Student: The target is a DUF2007 domain-containing protein from Hyphomicrobiales: MPQPHRVAVAYFQSRAEADEAWILLVSQGVDVAAMRIEPASAYGASACQLTLMLPTESERRLLDILLTSPAIRLDIHDARDWLDGG

The starting nanobody, numbered sequentially along its chain, is: QVQLQESGGGLVQAGGSLRLSCAASGNISDILRMGWYRQAPGKEREFVASINRVGRTKYADSVKGRFTISRDNAKNTVYLQMNSLKPEDTAVYYCAVINAIYPPRRDDADYWGQGTQVTVSS

A model of the two together, with the target as the first chain:
């Protein structure tokens, strides 16, 4: 399997909204090992971030899923930079 | 490259209505949300409303029930219908676009319109 090319970080105003995105991604075949949810208090007391590895071959498809989610911000990182310094 | 063209501001009496429009063009395939912020003199810019590509909306508490945001996906245009306007709604209203950002961290704002003045008189 090729290594992920990029990493998406989506920010949500609540854990419930992040869980909605998580459930959708799992239903679309994303391995739970490729993603995680963490607090993101810089964006609000209840805010959460969802981090998702983006393999090159599925990057556009996964981004389109995230673009339909209730996220309020979506950052795309180089996987090399994220893993080294993140 | 996202360009924003705003219209619809003006002067209106309290209790009146206005409809703002904002059309996005250029590289629009990575837009996460479009929406509106406003800034009154001497105040910080504040969130008003936003909408994503499937119609999920968010509103500031101060405008809920009076303002409605909508989107025409074919035209990549958002509208803000502002009803029951009050003098405290007087501000410059800015269209804003939030993209998926690569590389991340240009600024907090991705793209902003030039703003349109809304003035609500007593």
């Amino acid at each position: 399997m090729p290594q992920p090319h990029r990493v998406a970080v989506a920010y949500f105003q609540s854990r419930a909204e992040a869980d909605e995105a998580w459930i959708l991604l799992v239903s679309q075949g994303v391995d739970v090992a490729a993603m995680r949810i963490e607090p993101a208090s810089a964006y609000g007391a209840s805010a959460c971030q969802l981090t998702l590895m983006l393999p090159t071959e599925s990057e556009r498809r996964l981004l389109d899923i995230l673009l339909t989610s209730p996220a309020i911000r979506l950052d795309i990182h180089d996987a090399r930079d994220w893993l080294d310094g993140g | 490259q996202v360009q924003l063209q705003e219209s619809g501001g003006g002067l209106v009496q309290a209790g009146g209505s206005l409809r703002l429009s904002c059309a996005a063009s250029g590289n629009i395939s990575d837009i996460l949300r479009m929406g509106w912020y406003r800034q009154a003199p001497g105040k910080e810019r504040e969130f008003v409303a936003s909408i994503n590509r499937v119609g999920r909306t968010k509103y500031a508490d101060s405008v809920k029930g009076r303002f409605t945001i909508s989107r025409d996906n074919a035209k990549n245009t958002v509208y803000l219908q502002m009803n029951s306007l009050k003098p405290e709604d007087t501000a410059v209203y800015y269209c804003a676009v939030i993209n998926a950002i690569y590389p991340p961290r240009r600024d907090d704002a991705d793209y902003w319109g030039q703003g349109t003045q809304v003035t609500v008189s007593s």

Tutor: All structures and binding effects here are computed predictions, and none has been tested by experiment.

Student: Would you expect Y102F to help this binder engage the target?

Tutor: No, it should hinder engagement severely. In the starting design, our baseline, Y102 of the CDR3 loop rests against the target's R6, I76 and H77. Phenylalanine keeps the ring and loses only the hydroxyl, yet the mutant has no reliable modeled pose. The hydroxyl has no predicted hydrogen bond, so the contacts don't explain this.

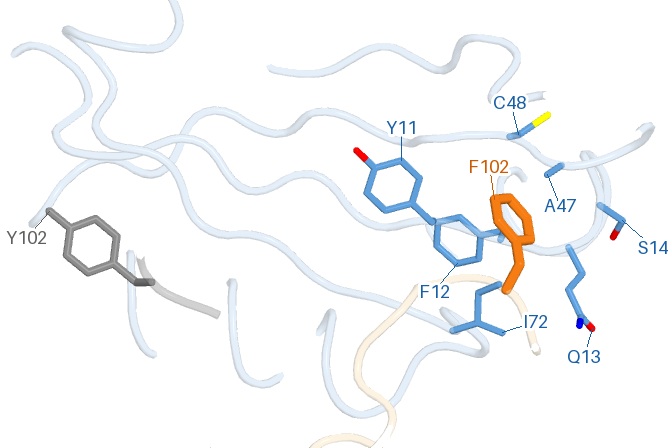
Y102F overlaid on the baseline pose near target Y11, F12 and Q13, with the old side chain gray, the new one orange and target residues blue. Dashes in these pictures mark polar contacts in a single prediction; some don't hold up in repeat predictions, and the text doesn't count them.

Student: Would N52S hurt how this binder sticks to the target?

Tutor: Yes, it's predicted to hurt a lot. N52, in CDR2, hydrogen-bonds to the target backbone at T68 and S69. Serine can form hydrogen bonds too, but it is shorter and may not reach. The mutant's placement is too uncertain to confirm that.

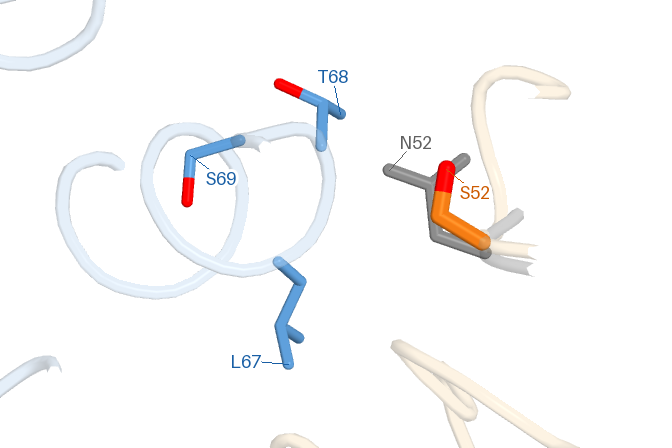
N52S overlaid on the baseline pose beside target L67, T68 and S69.

Student: Is A100G bad news for binding?

Tutor: Yes, predicted binding suffers badly, and no dependable pose emerges. A100, in CDR3, sets its methyl group against the target's L74. Glycine removes that small hydrophobic contact and makes the backbone more flexible, and either change could be costly.

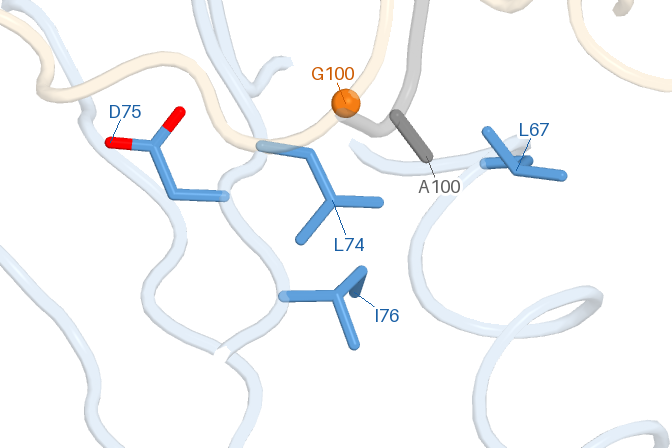
A100G overlaid on the baseline pose near target L67, L74 and I76.

Student: Where does L32V belong: stronger binder, weaker binder, or no change?

Tutor: A much weaker binder, by prediction. L32, in CDR1, nestles among the target's L67, A71, I72 and R73. Valine is also hydrophobic, but it is shorter and branches next to the backbone, so it may fit that space poorly. Its own contacts remain uncertain.

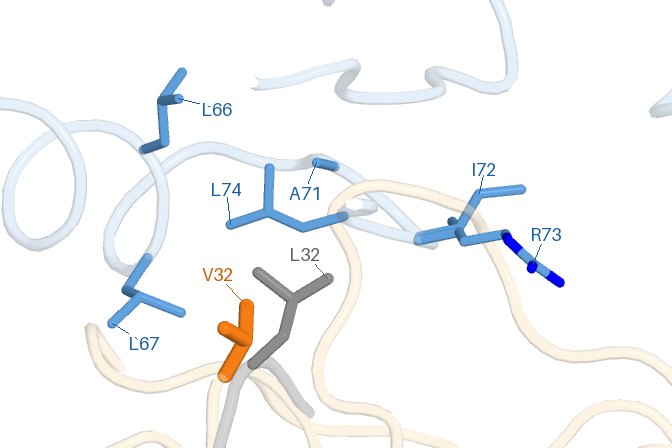
L32V overlaid on the baseline pose among target L67, A71, I72 and R73.

Student: Would you expect I31N, R56I and P104A together to help engagement?

Tutor: No, they should hinder it greatly. In the baseline, I31 of CDR1 only grazes the target's L67. R56 of CDR2 forms a salt bridge with target E20 and leans on P70, while P104 of CDR3 lies against target D75, I76 and H77. Isoleucine cannot keep that salt bridge, but with simultaneous substitutions and no trustworthy pose, we can't single out a cause.

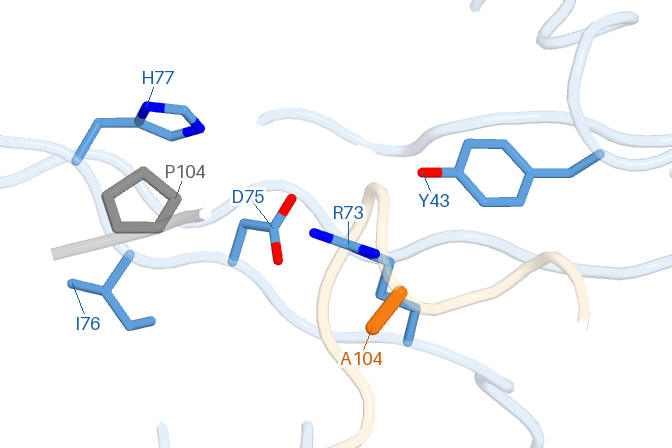
P104A overlaid on the baseline pose near target D75, I76 and H77.

Student: Would I101V, Y102E and R105Y, all in CDR3, hurt how it sticks?

Tutor: Yes, they're predicted to hurt considerably, leaving the binding mode unresolved. The binder's I101 makes backbone-to-backbone hydrogen bonds with target L74 and I76, and R105 just brushes target R73. Valine could in principle keep those bonds. Glutamate at 102 replaces an aromatic ring beside target I76 with a charge, which seems unfavorable, though its effect isn't isolated.

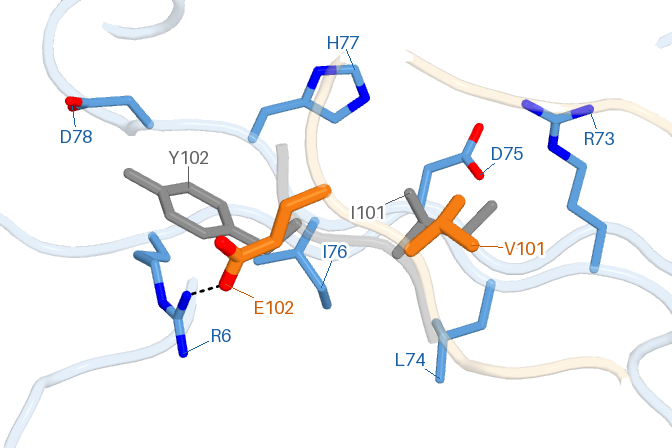
I101V and Y102E beside target R6, L74, I76 and H77.

Student: What about L32R, is that bad news?

Tutor: Yes, expected binding falls sharply. The binder's leucine occupies a largely nonpolar patch around target L67 and A71. Arginine would bring a long, charged side chain there, close to the target's own R73. That mismatch is a reasonable guess, since the mutant can't be placed with confidence.

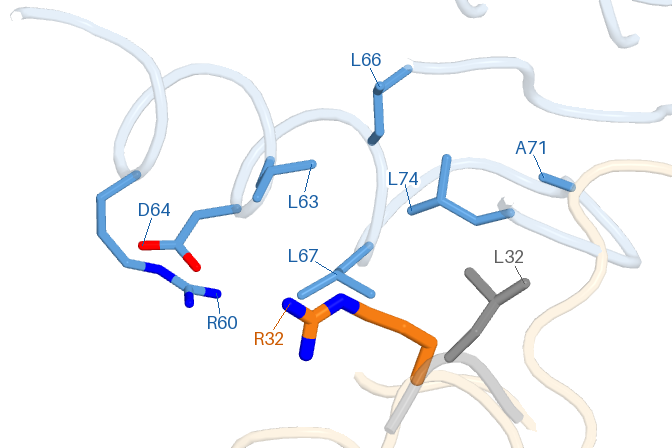
L32R overlaid on the baseline pose near target L63, L66, L67 and A71.

Student: Which bin does L32P go in: stronger, weaker, or unchanged?

Tutor: Far weaker, according to the prediction, with no settled pose. Proline lacks leucine's reach toward target L67 and I72. It also restricts the backbone and removes its amide hydrogen, so it could reshape CDR1.

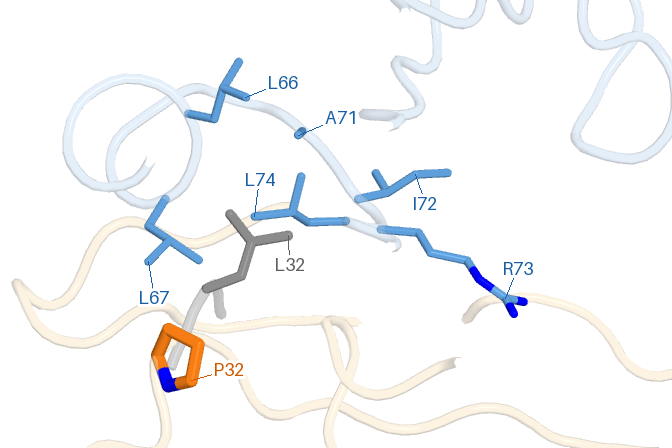
L32P beside target L67, A71, I72 and R73.

Student: Would you expect L32I to help the binder engage?

Tutor: No, it should be a major hindrance, and the pose is again uncertain. Isoleucine matches leucine in size and is similarly hydrophobic, but it branches closer to the backbone. Taken with valine, arginine and proline, this suggests that the patch by target L67 and A71 favors leucine's particular shape.

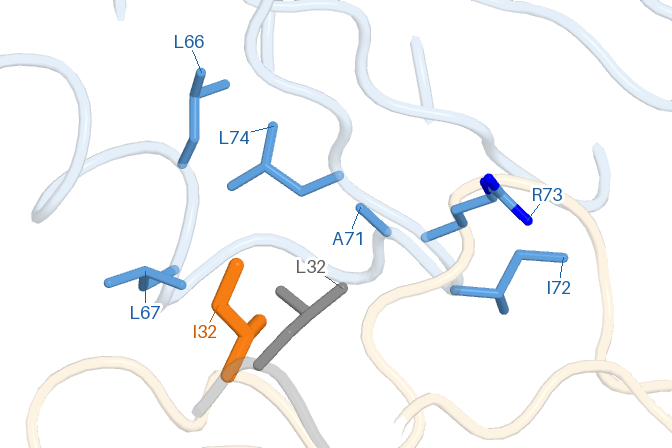
L32I overlaid on the baseline pose among target L67, A71, I72 and L74.

Student: Would R53E hurt its hold on the target?

Tutor: Yes, the predicted damage is large. R53, in CDR2, lies along the target's helix at L67 and T68. Glutamate is shorter and puts a negative charge near target D64. Poorer packing or repulsion could be responsible, but there is no credible mutant pose to decide between them.

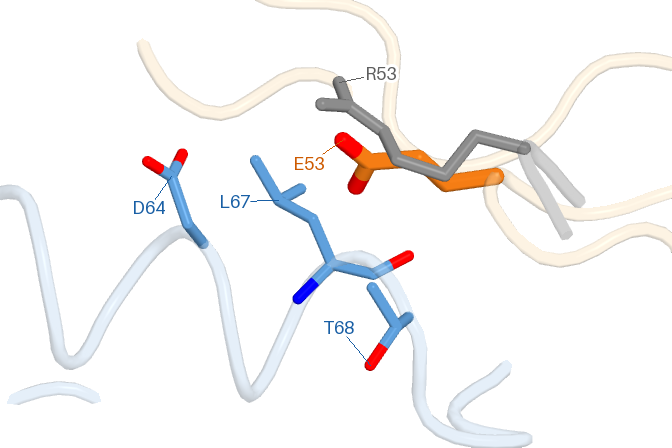
R53E overlaid on the baseline pose beside target D64, L67 and T68.

Student: Is the combination of I31D, L32I and A100S bad news?

Tutor: Yes, modeled binding suffers heavily, and the binder finds no clear position. Aspartate adds charge where I31 skims target L67, and serine adds polarity where A100 meets target L74. But L32I is already very unfavorable alone, so we learn little about the other substitutions.

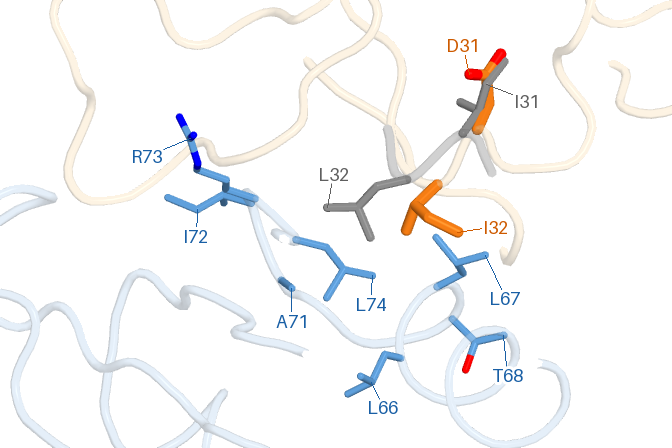
L32I and I31D overlaid on the baseline pose near target L67, T68 and A71.

Student: How would you sort R53W: stronger, weaker, or no change?

Tutor: Much weaker, as modeled, and without a convincing pose. Tryptophan offers plenty of surface for target L67 and T68, but it is broad and rigid. Since glutamate also fares poorly, this position may depend on arginine's flexible reach, its positive charge, or both.

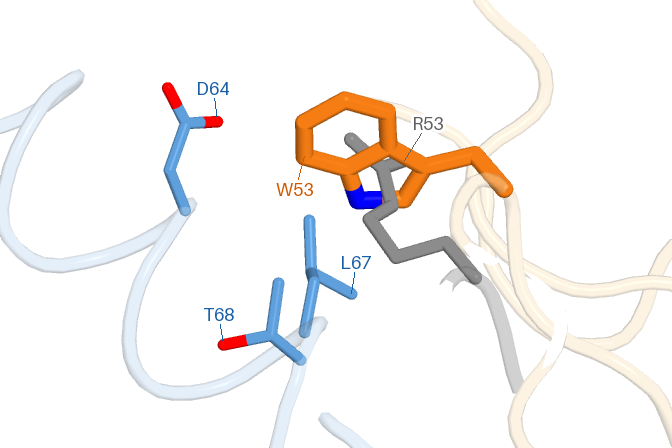
R53W beside target D64, L67 and T68.

Student: Would you expect D30A to improve engagement?

Tutor: No, it should set engagement back a long way. D30, in CDR1, forms a salt bridge with the target's R60, which alanine cannot do. The mutant's pose is unreliable, but the result suggests that this charge pair helps anchor the loop.

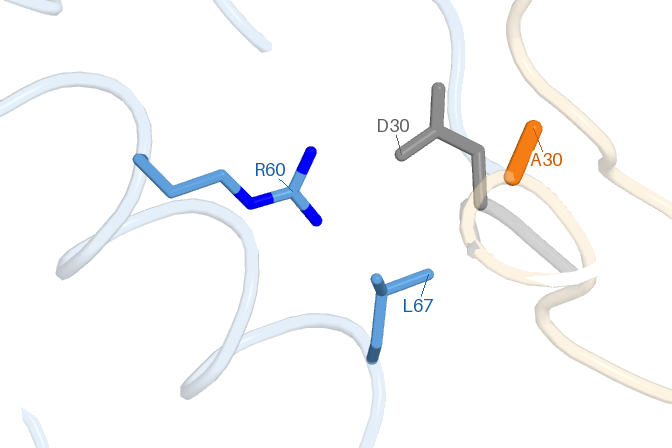
D30A overlaid on the baseline pose near target R60 and L67.

Student: Would P103K hurt how the binder sticks?

Tutor: No, it should help, actually. P103, in CDR3, has only glancing contact with the target's I76. Lysine makes a backbone-to-backbone hydrogen bond with I76 and a salt bridge with target D78. Unlike proline, it has an amide hydrogen to donate, which plausibly suits an exposed strand edge. The binder's S29 also gains a backbone hydrogen bond to target R60. This mutant becomes the baseline.

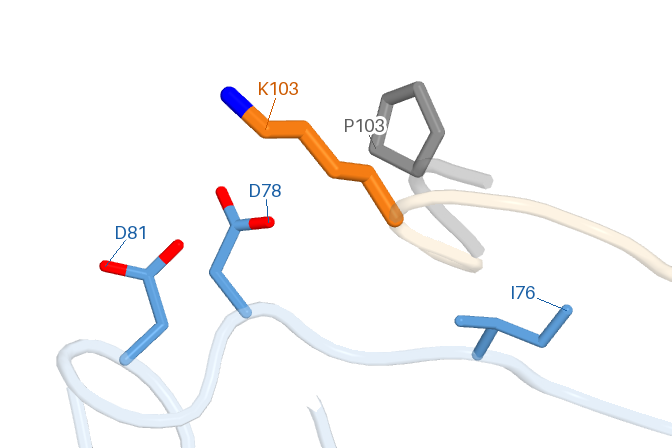
P103K beside target I76, D78 and D81.

Student: With K103 in place, is S29L bad news?

Tutor: Yes, predicted binding drops steeply. The bond from S29, in CDR1, to target R60 involves backbone, so leucine need not abolish it directly. Its bulk might disturb the loop, but the mutant has no firm pose and the contacts leave the cause open.

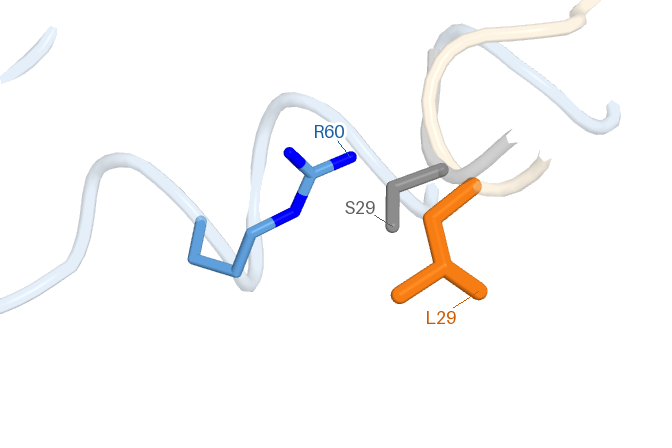
S29L overlaid on the baseline pose beside target R60.

Student: Stronger, weaker, or no change for Y102V?

Tutor: Predicted to be far weaker, with an uncertain pose. In this baseline, Y102 sits against target R6 and I76, and valine would cover much less surface. Size can't be the whole story, though, because phenylalanine also does poorly. The position seems to favor tyrosine specifically.

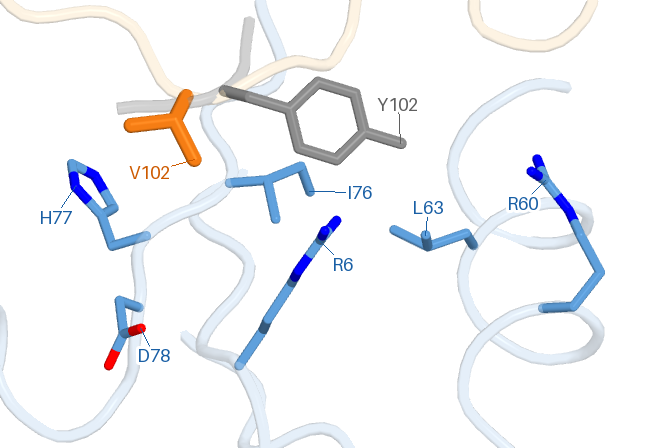
Y102V near target R6, I76, H77 and D78.

Student: Would you expect P104N to help engagement?

Tutor: Yes, it should help. The binder's P104 contacts target D75 and H77, whereas asparagine settles against D78 and hydrogen-bonds to it. Neighboring K103 gives up its D78 salt bridge and takes over the contacts with D75 and H77, although it comes near the like-charged target R73. The new polar contact and the rearrangement apparently outweigh those costs. N104 joins K103 in the baseline.

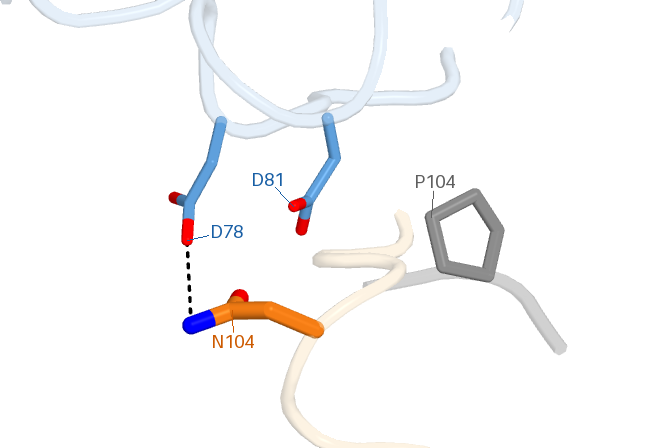
P104N near target D78 and D81, with the previous binder overlaid on the new pose.

Student: Would K58R, A100I and I101T together hurt how it sticks?

Tutor: No, they're predicted to help, and all are carried forward. At CDR2 position 58, arginine keeps lysine's hydrogen bond to target Q13 and its contacts with Q13 and I72, but loses the salt bridge with E17. Where A100 reaches only target L74, isoleucine also meets L63, L67 and I76. T101 retains the backbone bonds to target L74 and I76 and adds contact with D75.

Meanwhile, the binder's D110 gains a salt bridge with target R73, and K103 no longer sits close to that positive charge. Fuller hydrophobic packing at 100 is an attractive explanation, consistent with the glycine result, but no substitution here is assessed alone.

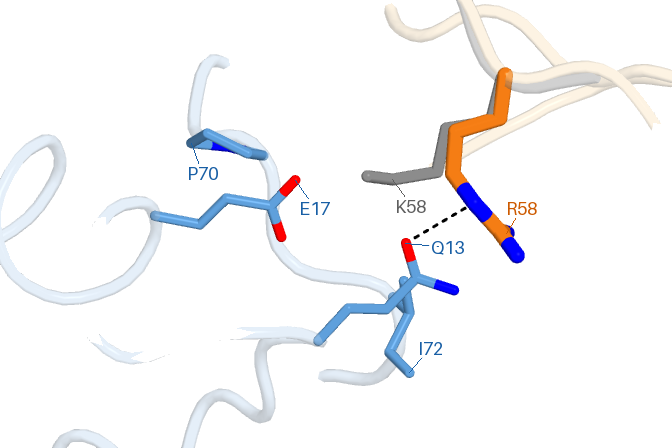
K58R beside target Q13, E17, P70 and I72.

Student: Which design is best overall?

Tutor: The one carrying K58R, A100I, I101T, P103K and P104N. It has a confidently modeled interface and is predicted to bind far better than the start.

Its sequence is: QVQLQESGGGLVQAGGSLRLSCAASGNISDILRMGWYRQAPGKEREFVASINRVGRTRYADSVKGRFTISRDNAKNTVYLQMNSLKPEDTAVYYCAVINITYKNRRDDADYWGQGTQVTVSS

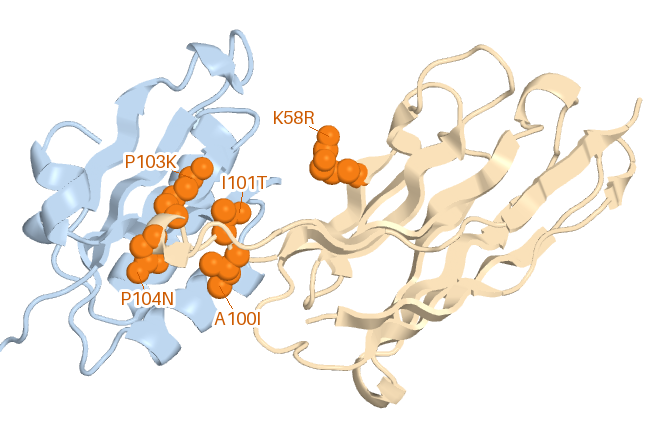
The final complex, with the target pale blue, the binder pale orange and the side chains that differ from the start as orange spheres.

Student: So what does this target want from a binder?

Tutor: The predictions favor hydrophobic contact around the target's L67, alongside backbone pairing with its strand at L74 and I76. On the binder, that means leucine at 32, and probably a substantial hydrophobic side chain such as isoleucine at 100. Positions 101 and 103 supply the backbone bonds, with tyrosine between them against target I76. Lysine at 103, which pairs with target D75 in the final model, and asparagine at 104, beside target D78, are both preferred to proline.

Around that core, the models favor binder D30 opposite target R60, a small serine at 29, N52 reaching the target backbone at T68 and S69, and R53 along the helix. Binder R56 and D110 pair with target E20 and R73, and R58 hydrogen-bonds to target Q13, though their individual worth is unsettled.

The predictions argue against glycine at 100, leucine at 29, losing the charge at 30, and glutamate or tryptophan at 53. They also warn against assuming that a similar side chain will do, since L32I, N52S and Y102F each carry a large predicted penalty.